Researcher: The target is the DUF1566 domain-containing protein from Dulem virus 29: MKLTWIENKGVLIEIDGEIPHKFIVFKRDIEEKKDWWDGKKACEDIFCRMTTSQELSIIYENKEEINKLMTENGGEPLKEDFYWSSSEYSYNSAWSQSFSNGSIYRSYGKSDGNYVRPVLAF

The starting antibody Fv, numbered sequentially along each chain, is: VH: EVQLVESGGGLVQPGGSLRLSCAASGFTLSDYEMHWVRQAPGKGLEWVAYIYTDILLTSYADSVKGRFTISADTSKNTAYLQMNSLRAEDTAVYYCARDPDRESPDYIILYWGQGTLVTVSS VL: DIQMTQSPSSLSASVGDRVTITCRASQSIDDALAWYQQKPGKAPKLLIYSATTLESGVPSRFSGSRSGTDFTLTISSLQPEDFATYYCQQALNLPLTFGQGTKVEIK

The two are predicted to dock like this:
């Protein structure tokens, strides 16, 4: 796995494997906590998307290096709080992850406010 | 009828590798959350790994992270646990397990296989 | 990780006794707790989920309760077939964790 700062965008994550996967962790959160629908739309409004639960877990596992790259290059570090994923459990709930301890919750209510870190995909 | 059949256990030397299989029948594996749980001889249950192929989410206990890989082949309706860099403390009966057929905010484990023994010894 | 501290580690009781087993979570898990029964040489069996709800087919002598982060499994009148080891499991988030188990021996 390789992590690279991309000027004006954020941290590129490259995952090797049979099906290579790469995405850019955007340089900042969506302003303030959002409910799931507003968070998803806010990402789309800046030509990004919301992280999947898979991507969110990858970001968490690499949080220390990502935050170091963010801080060194004028980006916003990930917060010690809950982040939304685009992965839905039900009509009214989705997966979220705590970035304070890494816990993954499968049926967080979409009407609640969580932080959102957009991603750019290729 | 829901059935889970583990296989692939056996005797292996420290530092060796082994792949466990969990053949599922009576349900479509990609619709459910799958777990591996182990139990060392005379000891308690220890959760090991999780996969939900529908959203490509995996999670691991800290004790196995970086050494074990959970995967699934949905065309064979089979989950796998690839175990690398095996240690004596990995000696255990390994159970594969599945969540219930009901919506819940909780990670509930309902169906269990009968287990397969892995012995790591010189 | 959320740690589950289970007590006692073992107990001996007579048929007909009321037995209680306690499990404490290291942080709030709401009602997200399951209890399992395991007999020697067998896979675990789900008894209770969501702290208090009996799984289908489980005898009514089993019950669960919660007070804050403290959870209790009660067997109201112990039967010979209840000789087993009992585990609690926090079910709120990944990674999942089990208590260390309580072995129930019948005199």
């Amino acid at each position: 796995m390789k992590l690279t700062w991309i000027e004006n965008k954020g941290v590129l994550i490259e995952i090797d494997g049979e099906i290579p996967h790469k995405f850019i962790v955007f340089k900042r959160d969506i302003e303030e906590k959002k409910d799931w629908w507003d968070g998803k739309k806010a990402c789309e409004d800046i030509f990004c998307r919301m992280t999947t639960s898979q991507e969110l877990s990858i970001i968490y596992e690499n949080k220390e290096e990502i935050n170091k790259l963010m801080t060194e290059n004028g980006g916003e570090p990930l917060k010690e709080d809950f982040y939304w994923s685009s992965s839905e459990y039900s009509y009214n709930s989705a997966w979220s992850q705590s970035f304070s301890n890494g816990s993954i919750y499968r049926s967080y209510g979409k009407s609640d406010g969580n932080y959102v870190r957009p991603v750019l995909a290729f | 009828e829901v059935q889970l059949v583990e296989s692939g256990g056996g005797l292996v030397q420290p530092g060796g590798s082994l792949r466990l299989s969990c053949a599922a029948s009576g349900f479509t594996l990609s619709d459910y959350e799958m777990h591996w749980v182990r139990q060392a001889p005379g000891k308690g249950l220890e959760w090991v790994a999780y996969i939900y192929t529908d959203i490509l989410l995996t999670s691991y206990a800290d004790s196995v992270k970086g050494r074990f890989t959970i995967s699934a082949d949905t065309s064979k309706n089979t989950a796998y646990l690839q175990m690398n860099s095996l240690r004596a403390e990995d000696t255990a009966v390994y159970y594969c397990a599945r969540d219930p057929d009901r919506e819940s905010p909780d990670y509930i484990i309902l169906y269990w296989g009968q287990g397969t023994l892995v012995t790591v010894s010189s | 990780d959320i740690q589950m501290t289970q007590s006692p580690s073992s107990l001996s009781a007579s048929v007909g006794d009321r037995v209680t087993i306690t499990c404490r979570a290291s942080q709030s898990i709401d009602d997200a707790l399951a209890w399992y029964q395991q007999k020697p040489g067998k896979a675990p069996k789900l008894l209770i989920y969501s702290a208090t709800t009996l799984e289908s087919g489980v005898p009514s002598r089993f019950s669960g309760s919660r007070s804050g982060t403290d959870f209790t499994l009660t067997i109201s009148s112990l039967q010979p077939e209840d000789f087993a080891t009992y585990y609690c499991q926090q079910a709120l988030n990944l990674p999942l964790t089990f208590g260390q188990g309580t072995k129930v021996e019948i005199k």

Modeller: All structures and binding effects here are model predictions, so experiments might show something different.

Researcher: The first candidate combines VH p.Glu33Tyr in CDR-H1 with VH p.Tyr107Arg in CDR-H3. What happens?

Modeller: Predicted binding is greatly reduced. In the starting design, VH Glu33 forms a salt bridge with target Arg106, while VH Tyr107 lies against that arginine and hydrogen-bonds to the backbone of target Ile104. The candidate has no reliable bound orientation, so its contacts are unknown. Removing a negative charge and adding a positive one beside an arginine plausibly hurts, but the two effects can't be separated. The starting sequence remains the working design.

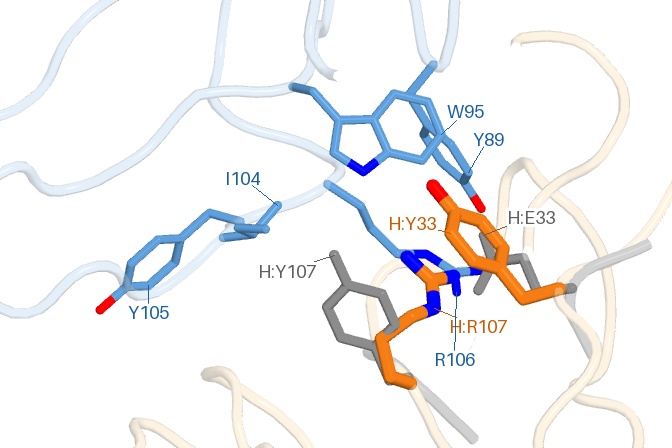
VH p.Glu33Tyr and p.Tyr107Arg laid onto the earlier design's pose near target Trp95, Ile104 and Arg106, with old side chains gray, new ones orange and target residues blue. In every panel, a dashed line is a polar contact in that particular model; the discussion ignores those that don't recur across predictions.

Researcher: What about VH p.Tyr107Phe on its own?

Modeller: The modelled interaction gets stronger. Without the hydroxyl, the hydrogen bond to target Ile104 disappears, but the ring stays against target Arg106 and now also meets target Trp95. I infer that a nonpolar ring fitting between tryptophan and arginine is worth more here than that bond. This becomes the working design.

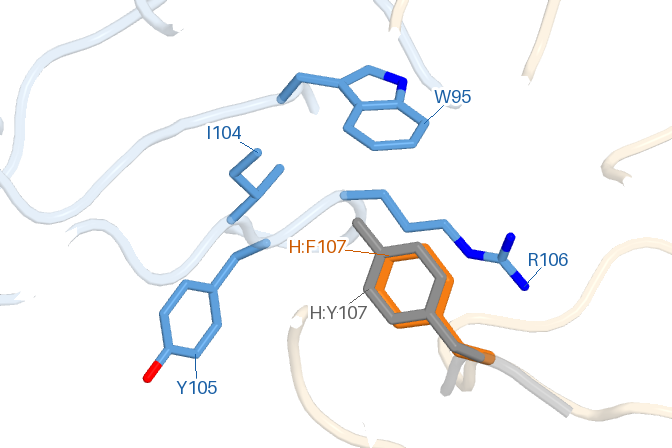
VH p.Tyr107Phe with target Trp95, Ile104, Tyr105 and Arg106.

Researcher: Suppose VH p.Phe107Leu comes with VL p.Leu94Pro in CDR-L3.

Modeller: That scores far below the working design, and the binder can't be placed with confidence. VH Phe107 offers a flat aromatic face to target Trp95 and Arg106, which leucine lacks. VL Leu94 rests against target Ile104, in a strand, and their backbones share a hydrogen bond. Proline has no amide hydrogen and restricts the backbone, so it could disrupt that pairing. Either mutation might be responsible, and neither is kept.

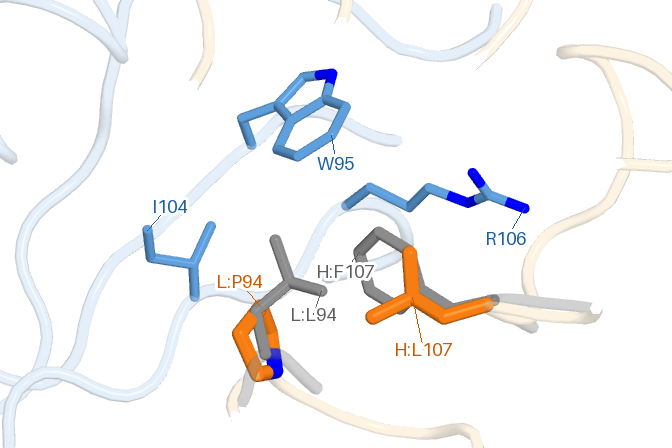
VH p.Phe107Leu and VL p.Leu94Pro laid onto the earlier design's pose, with target Trp95, Ile104 and Arg106.

Researcher: How do VH p.Asp106Glu and p.Ile108Leu in CDR-H3 fare together with VL p.Ala91Gly in CDR-L3?

Modeller: Predicted binding is improved. VH Glu106 keeps the backbone hydrogen bond that aspartate makes to target Arg106. Neither VH position 108 nor VL position 91 touches the target consistently, before or after. Elsewhere, VH Glu33 now nestles against target Arg106 as well as pairing with its charge. The loops may settle a little differently, though no single mutation can take the credit. All three enter the working design.

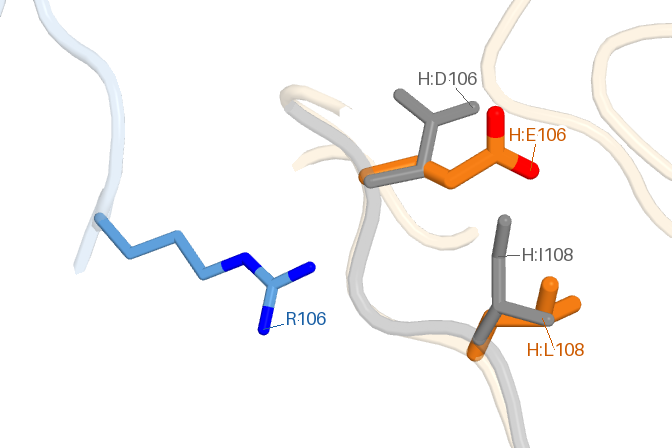
VH p.Asp106Glu and p.Ile108Leu with target Arg106.

Researcher: And VH p.Thr53Pro in CDR-H2 with VH p.Ile109Leu in CDR-H3?

Modeller: The modelled interface improves. Neither position has a lasting target contact with either side chain, yet VH Glu33 gains contact with target Trp95, and VH Asp99 forms a salt bridge with target Arg106. The effect therefore looks indirect. Proline might stiffen CDR-H2, or leucine might shift CDR-H3, bringing other residues into better positions. Both mutations are carried forward.

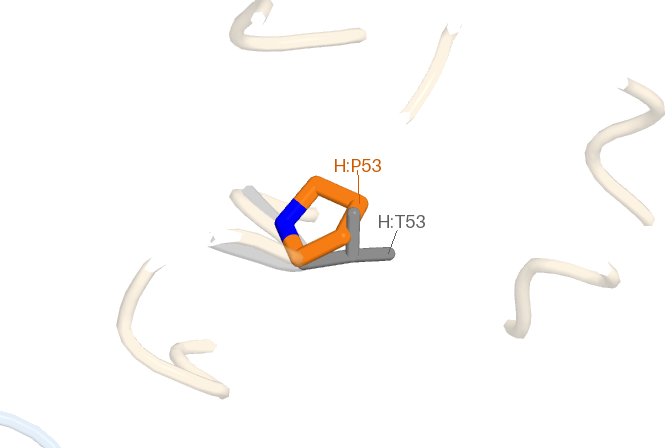
VH p.Thr53Pro, with no target residue close enough to be drawn.

Researcher: What follows from VH p.Asp99Ala and p.Glu106Pro, both in CDR-H3?

Modeller: They are expected to reduce affinity sharply. VH Pro106 preserves the backbone hydrogen bond to target Arg106, but VH Ala99 loses the salt bridge and no longer engages the target. VH Glu33 also loses its close fit against target Trp95 and Arg106. Taking acidic groups away from the arginine is a likely cause, although proline could also distort the loop. The working design stays as it is.

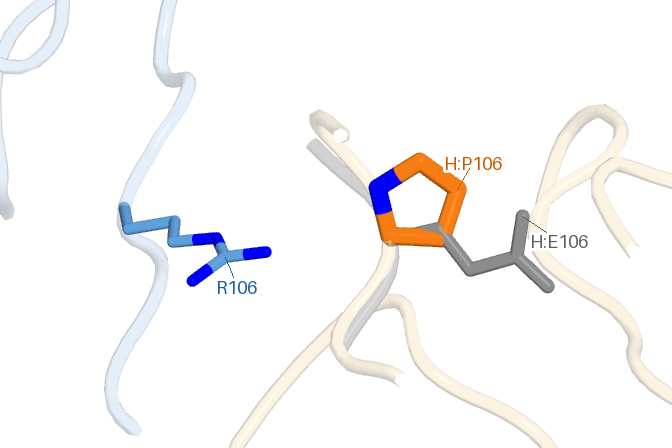
VH p.Glu106Pro with target Arg106.

Researcher: What does VH p.Leu57Glu do in CDR-H2?

Modeller: The modelled interaction gets much weaker, and no dependable binding arrangement emerges. VH Leu57 sits against target Trp95 and Ile104, both hydrophobic. Glutamate would put a charge on that greasy surface, where shedding water is costly. Since this mutation comes alone, it is good evidence that the position matters. Leucine stays.

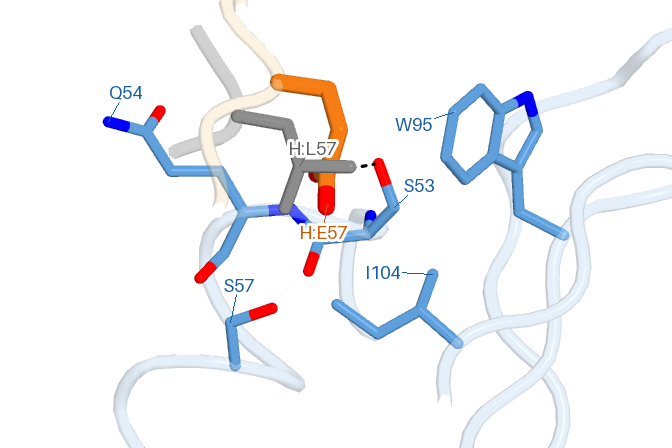
VH p.Leu57Glu with target Ser53, Gln54, Ser57, Trp95 and Ile104.

Researcher: Take VH p.Leu57Tyr, VH p.Asp99Glu and, in CDR-L3, VL p.Leu92Lys.

Modeller: This candidate scores well below the working design, with too uncertain a placement to show new contacts. Tyrosine may be too bulky where VH Leu57 meets target Trp95 and Ile104. Glutamate keeps the charge of VH Asp99, but its extra length could misalign the salt bridge to target Arg106. Lysine puts a charge where VL Leu92 leans on target Tyr105. Any of these could contribute, and all are dropped.

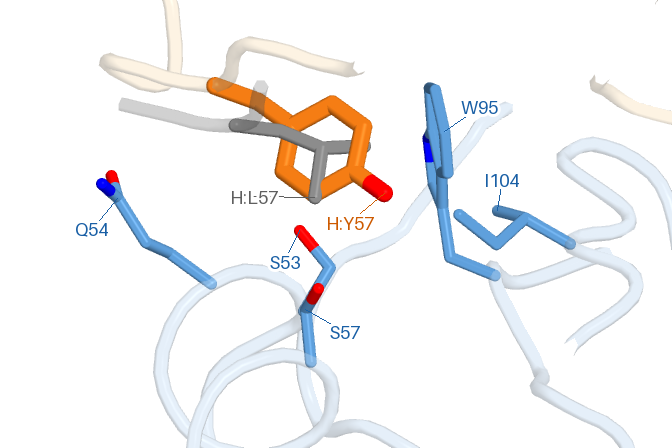
VH p.Leu57Tyr with target Ser53, Gln54, Ser57, Trp95 and Ile104.

Researcher: What about VH p.Tyr52Phe and p.Leu57Thr, both in CDR-H2?

Modeller: The modelled interface deteriorates badly. VH Tyr52 lies firmly against target Trp95, whereas phenylalanine only grazes it. VH Thr57 hydrogen-bonds to target Ser53, in a helix, but gives up leucine's contacts with target Trp95 and Ile104. VH Tyr50 gains contact with the tryptophan, apparently without making up the loss. Poorer coverage of the hydrophobic patch would explain this, though I can't divide the cost between the mutations. Neither is retained.

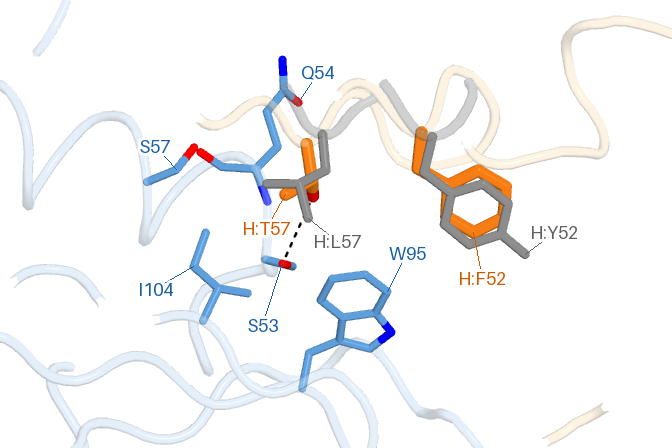
VH p.Tyr52Phe and p.Leu57Thr with target Ser53, Trp95 and Ile104.

Researcher: Now that its surroundings have changed, what does the reversal VH p.Phe107Tyr do?

Modeller: Predicted binding is reduced. Tyrosine regains its hydrogen bond to the backbone of target Ile104 and still lies against target Arg106, but loses target Trp95. The contact of VH Glu33 with that tryptophan goes too, as does the VH Asp99 salt bridge. Satisfying the hydroxyl may hold the ring in a less useful position. Phenylalanine comes out ahead in both backgrounds and remains in the working design.

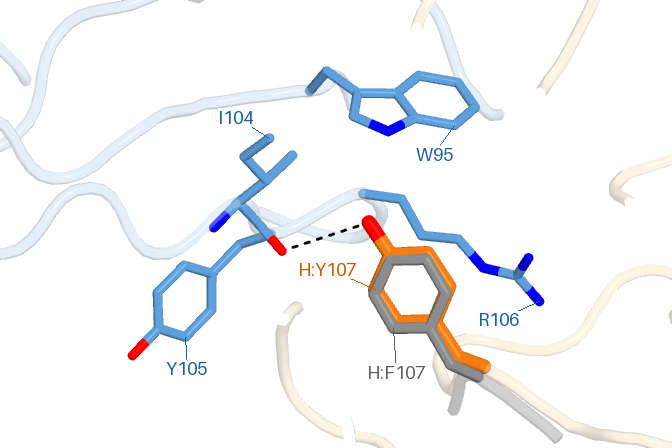
VH p.Phe107Tyr with target Trp95, Ile104, Tyr105 and Arg106.

Researcher: Consider VH p.Ile55Trp in CDR-H2, VH p.Phe107Asp, and VL p.Asn93Ser in CDR-L3.

Modeller: A large loss of affinity is expected, and the bound position is unresolved. VH Ile55 and Phe107 both contact target Trp95. Tryptophan could crowd the first site, while aspartate removes the ring from the second, even if its charge seems suited to target Arg106. VL Asn93 touches target Ser103 and Tyr105 and hydrogen-bonds to the latter, which the shorter serine might not reach. The individual effects are unknown, and the candidate is set aside.

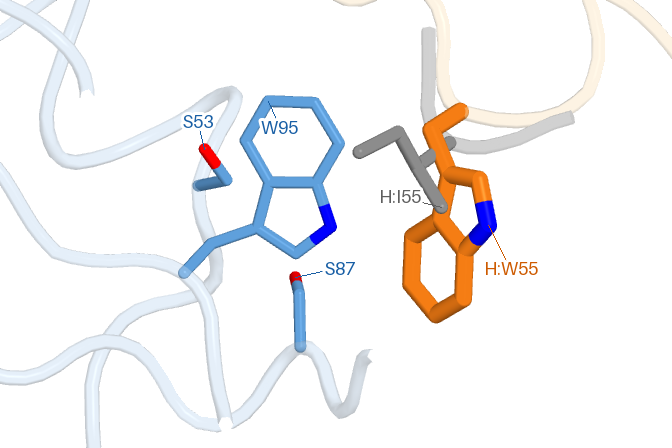
VH p.Ile55Trp laid onto the earlier design's pose, with target Ser53, Ser87 and Trp95.

Researcher: How does VH p.Ser104Asp in CDR-H3 compare?

Modeller: Predicted binding is essentially unchanged. Serine and aspartate both give backbone hydrogen bonds with target Tyr89 and Arg106. The added carboxylate forms no salt bridge, which suggests that an acid near this arginine helps only when suitably placed. The working design keeps serine.

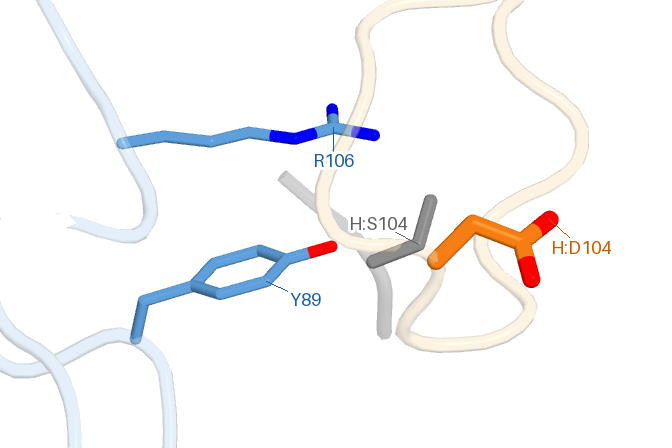
VH p.Ser104Asp with target Tyr89 and Arg106.

Researcher: What happens with VH p.Glu33Asp plus VH p.Glu103Gly and p.Pro105Tyr in CDR-H3?

Modeller: The modelled interaction weakens considerably. VH Asp33 keeps the salt bridge to target Arg106 but loses glutamate's snug fit against that residue and target Trp95. VH Gly103 makes a backbone hydrogen bond to target Tyr89, which glutamate only brushes. VH Tyr105 rests on target Ser107, where proline has just glancing contact with target Arg106 and Ser107. VH Tyr50 also meets target Trp95, and VH Leu57 meets target Ser53. These gains don't explain the drop, which might come from the shorter acid or from a floppier loop once glycine enters and proline leaves. None of the three is adopted.

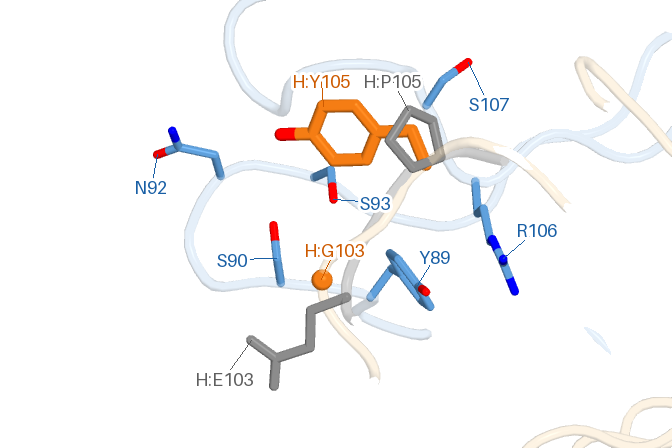
VH p.Glu103Gly and p.Pro105Tyr with target Tyr89, Arg106 and Ser107.

Researcher: And VH p.Ile55Val with p.Leu56Glu, in CDR-H2?

Modeller: The pair scores far below the working design. The smaller VH Val55 loses isoleucine's contact with target Trp95 and only skims target Ser53, Gln54 and Ser87. VH Glu56 trades leucine's packing against target Gln54 for a backbone hydrogen bond, and VH Glu33 loses contact with the tryptophan. Nonpolar bulk seems useful along this loop, though neither mutation is tested alone. Both are discarded.

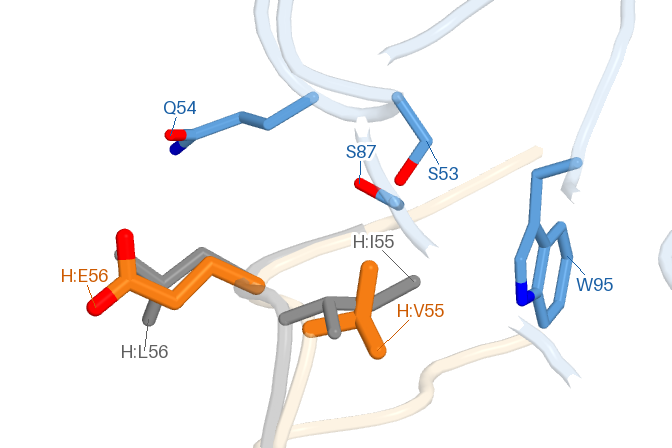
VH p.Ile55Val and p.Leu56Glu with target Ser53, Gln54, Ser87 and Trp95.

Researcher: What does VH p.Ser104Met change?

Modeller: Predicted binding stays about level. The backbone hydrogen bonds with target Tyr89 and Arg106 persist. VH Tyr50 gains contact with target Trp95, and VH Leu57 with target Ser53, without evident benefit. Serine, aspartate and methionine behave alike, so this position probably works through its backbone. Serine stays.

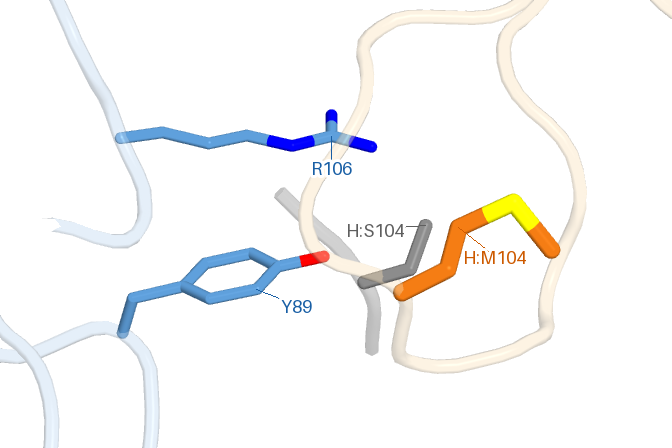
VH p.Ser104Met with target Tyr89 and Arg106.

Researcher: Which design is best overall?

Modeller: The working design carrying VH p.Thr53Pro, p.Asp106Glu, p.Tyr107Phe, p.Ile108Leu and p.Ile109Leu, with VL p.Ala91Gly. Its predicted binding is greatly improved over the start, and its interface is modelled with confidence.

Its sequence is: VH: EVQLVESGGGLVQPGGSLRLSCAASGFTLSDYEMHWVRQAPGKGLEWVAYIYPDILLTSYADSVKGRFTISADTSKNTAYLQMNSLRAEDTAVYYCARDPDRESPEFLLLYWGQGTLVTVSS VL: DIQMTQSPSSLSASVGDRVTITCRASQSIDDALAWYQQKPGKAPKLLIYSATTLESGVPSRFSGSRSGTDFTLTISSLQPEDFATYYCQQGLNLPLTFGQGTKVEIK

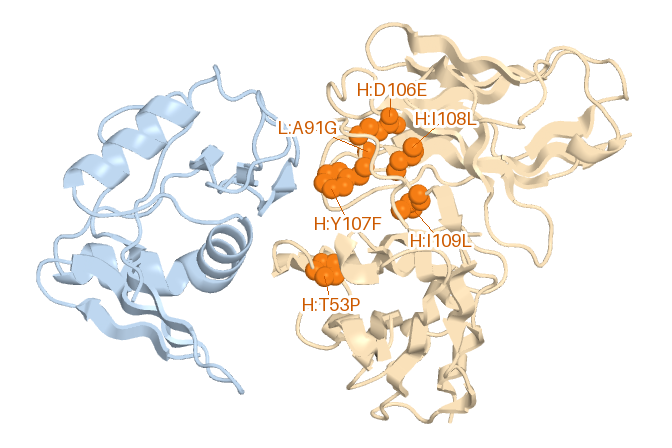
The whole final complex, with the target pale blue, the binder pale orange and side chains that differ from the start as orange spheres.

Researcher: What does this target want from a binder?

Modeller: The predictions favor a close fit around target Trp95 and Arg106. Phenylalanine at VH 107 touches both and is preferred to tyrosine. VH Glu33 and Asp99 supply negative charge to the arginine, with the glutamate also reaching the tryptophan. VH Tyr52, Ile55 and Leu57 cover the tryptophan with aromatic and aliphatic side chains, and that leucine extends to target Ile104.

Around this core, VL Leu92, Asn93 and Leu94 engage the target strand from Ser103 to Tyr105 through nonpolar contact and hydrogen bonds. VH Leu56 meets target Gln54, and framework VH Lys65 pairs with target Glu61. VH positions 104 and 106 contribute backbone hydrogen bonds, and 104 tolerates varied side chains. Changes at positions without direct contact may also help, perhaps by shaping the loops.

The predictions argue against glutamate at VH 57 and against trading contact with target Trp95 for a hydrogen bond. Less certainly, since these changes come in combinations, they disfavor removing or resizing the acids at VH 33 and 99, losing the ring at VH 107, resizing the hydrophobic side chains of CDR-H2, and putting proline at VL 94.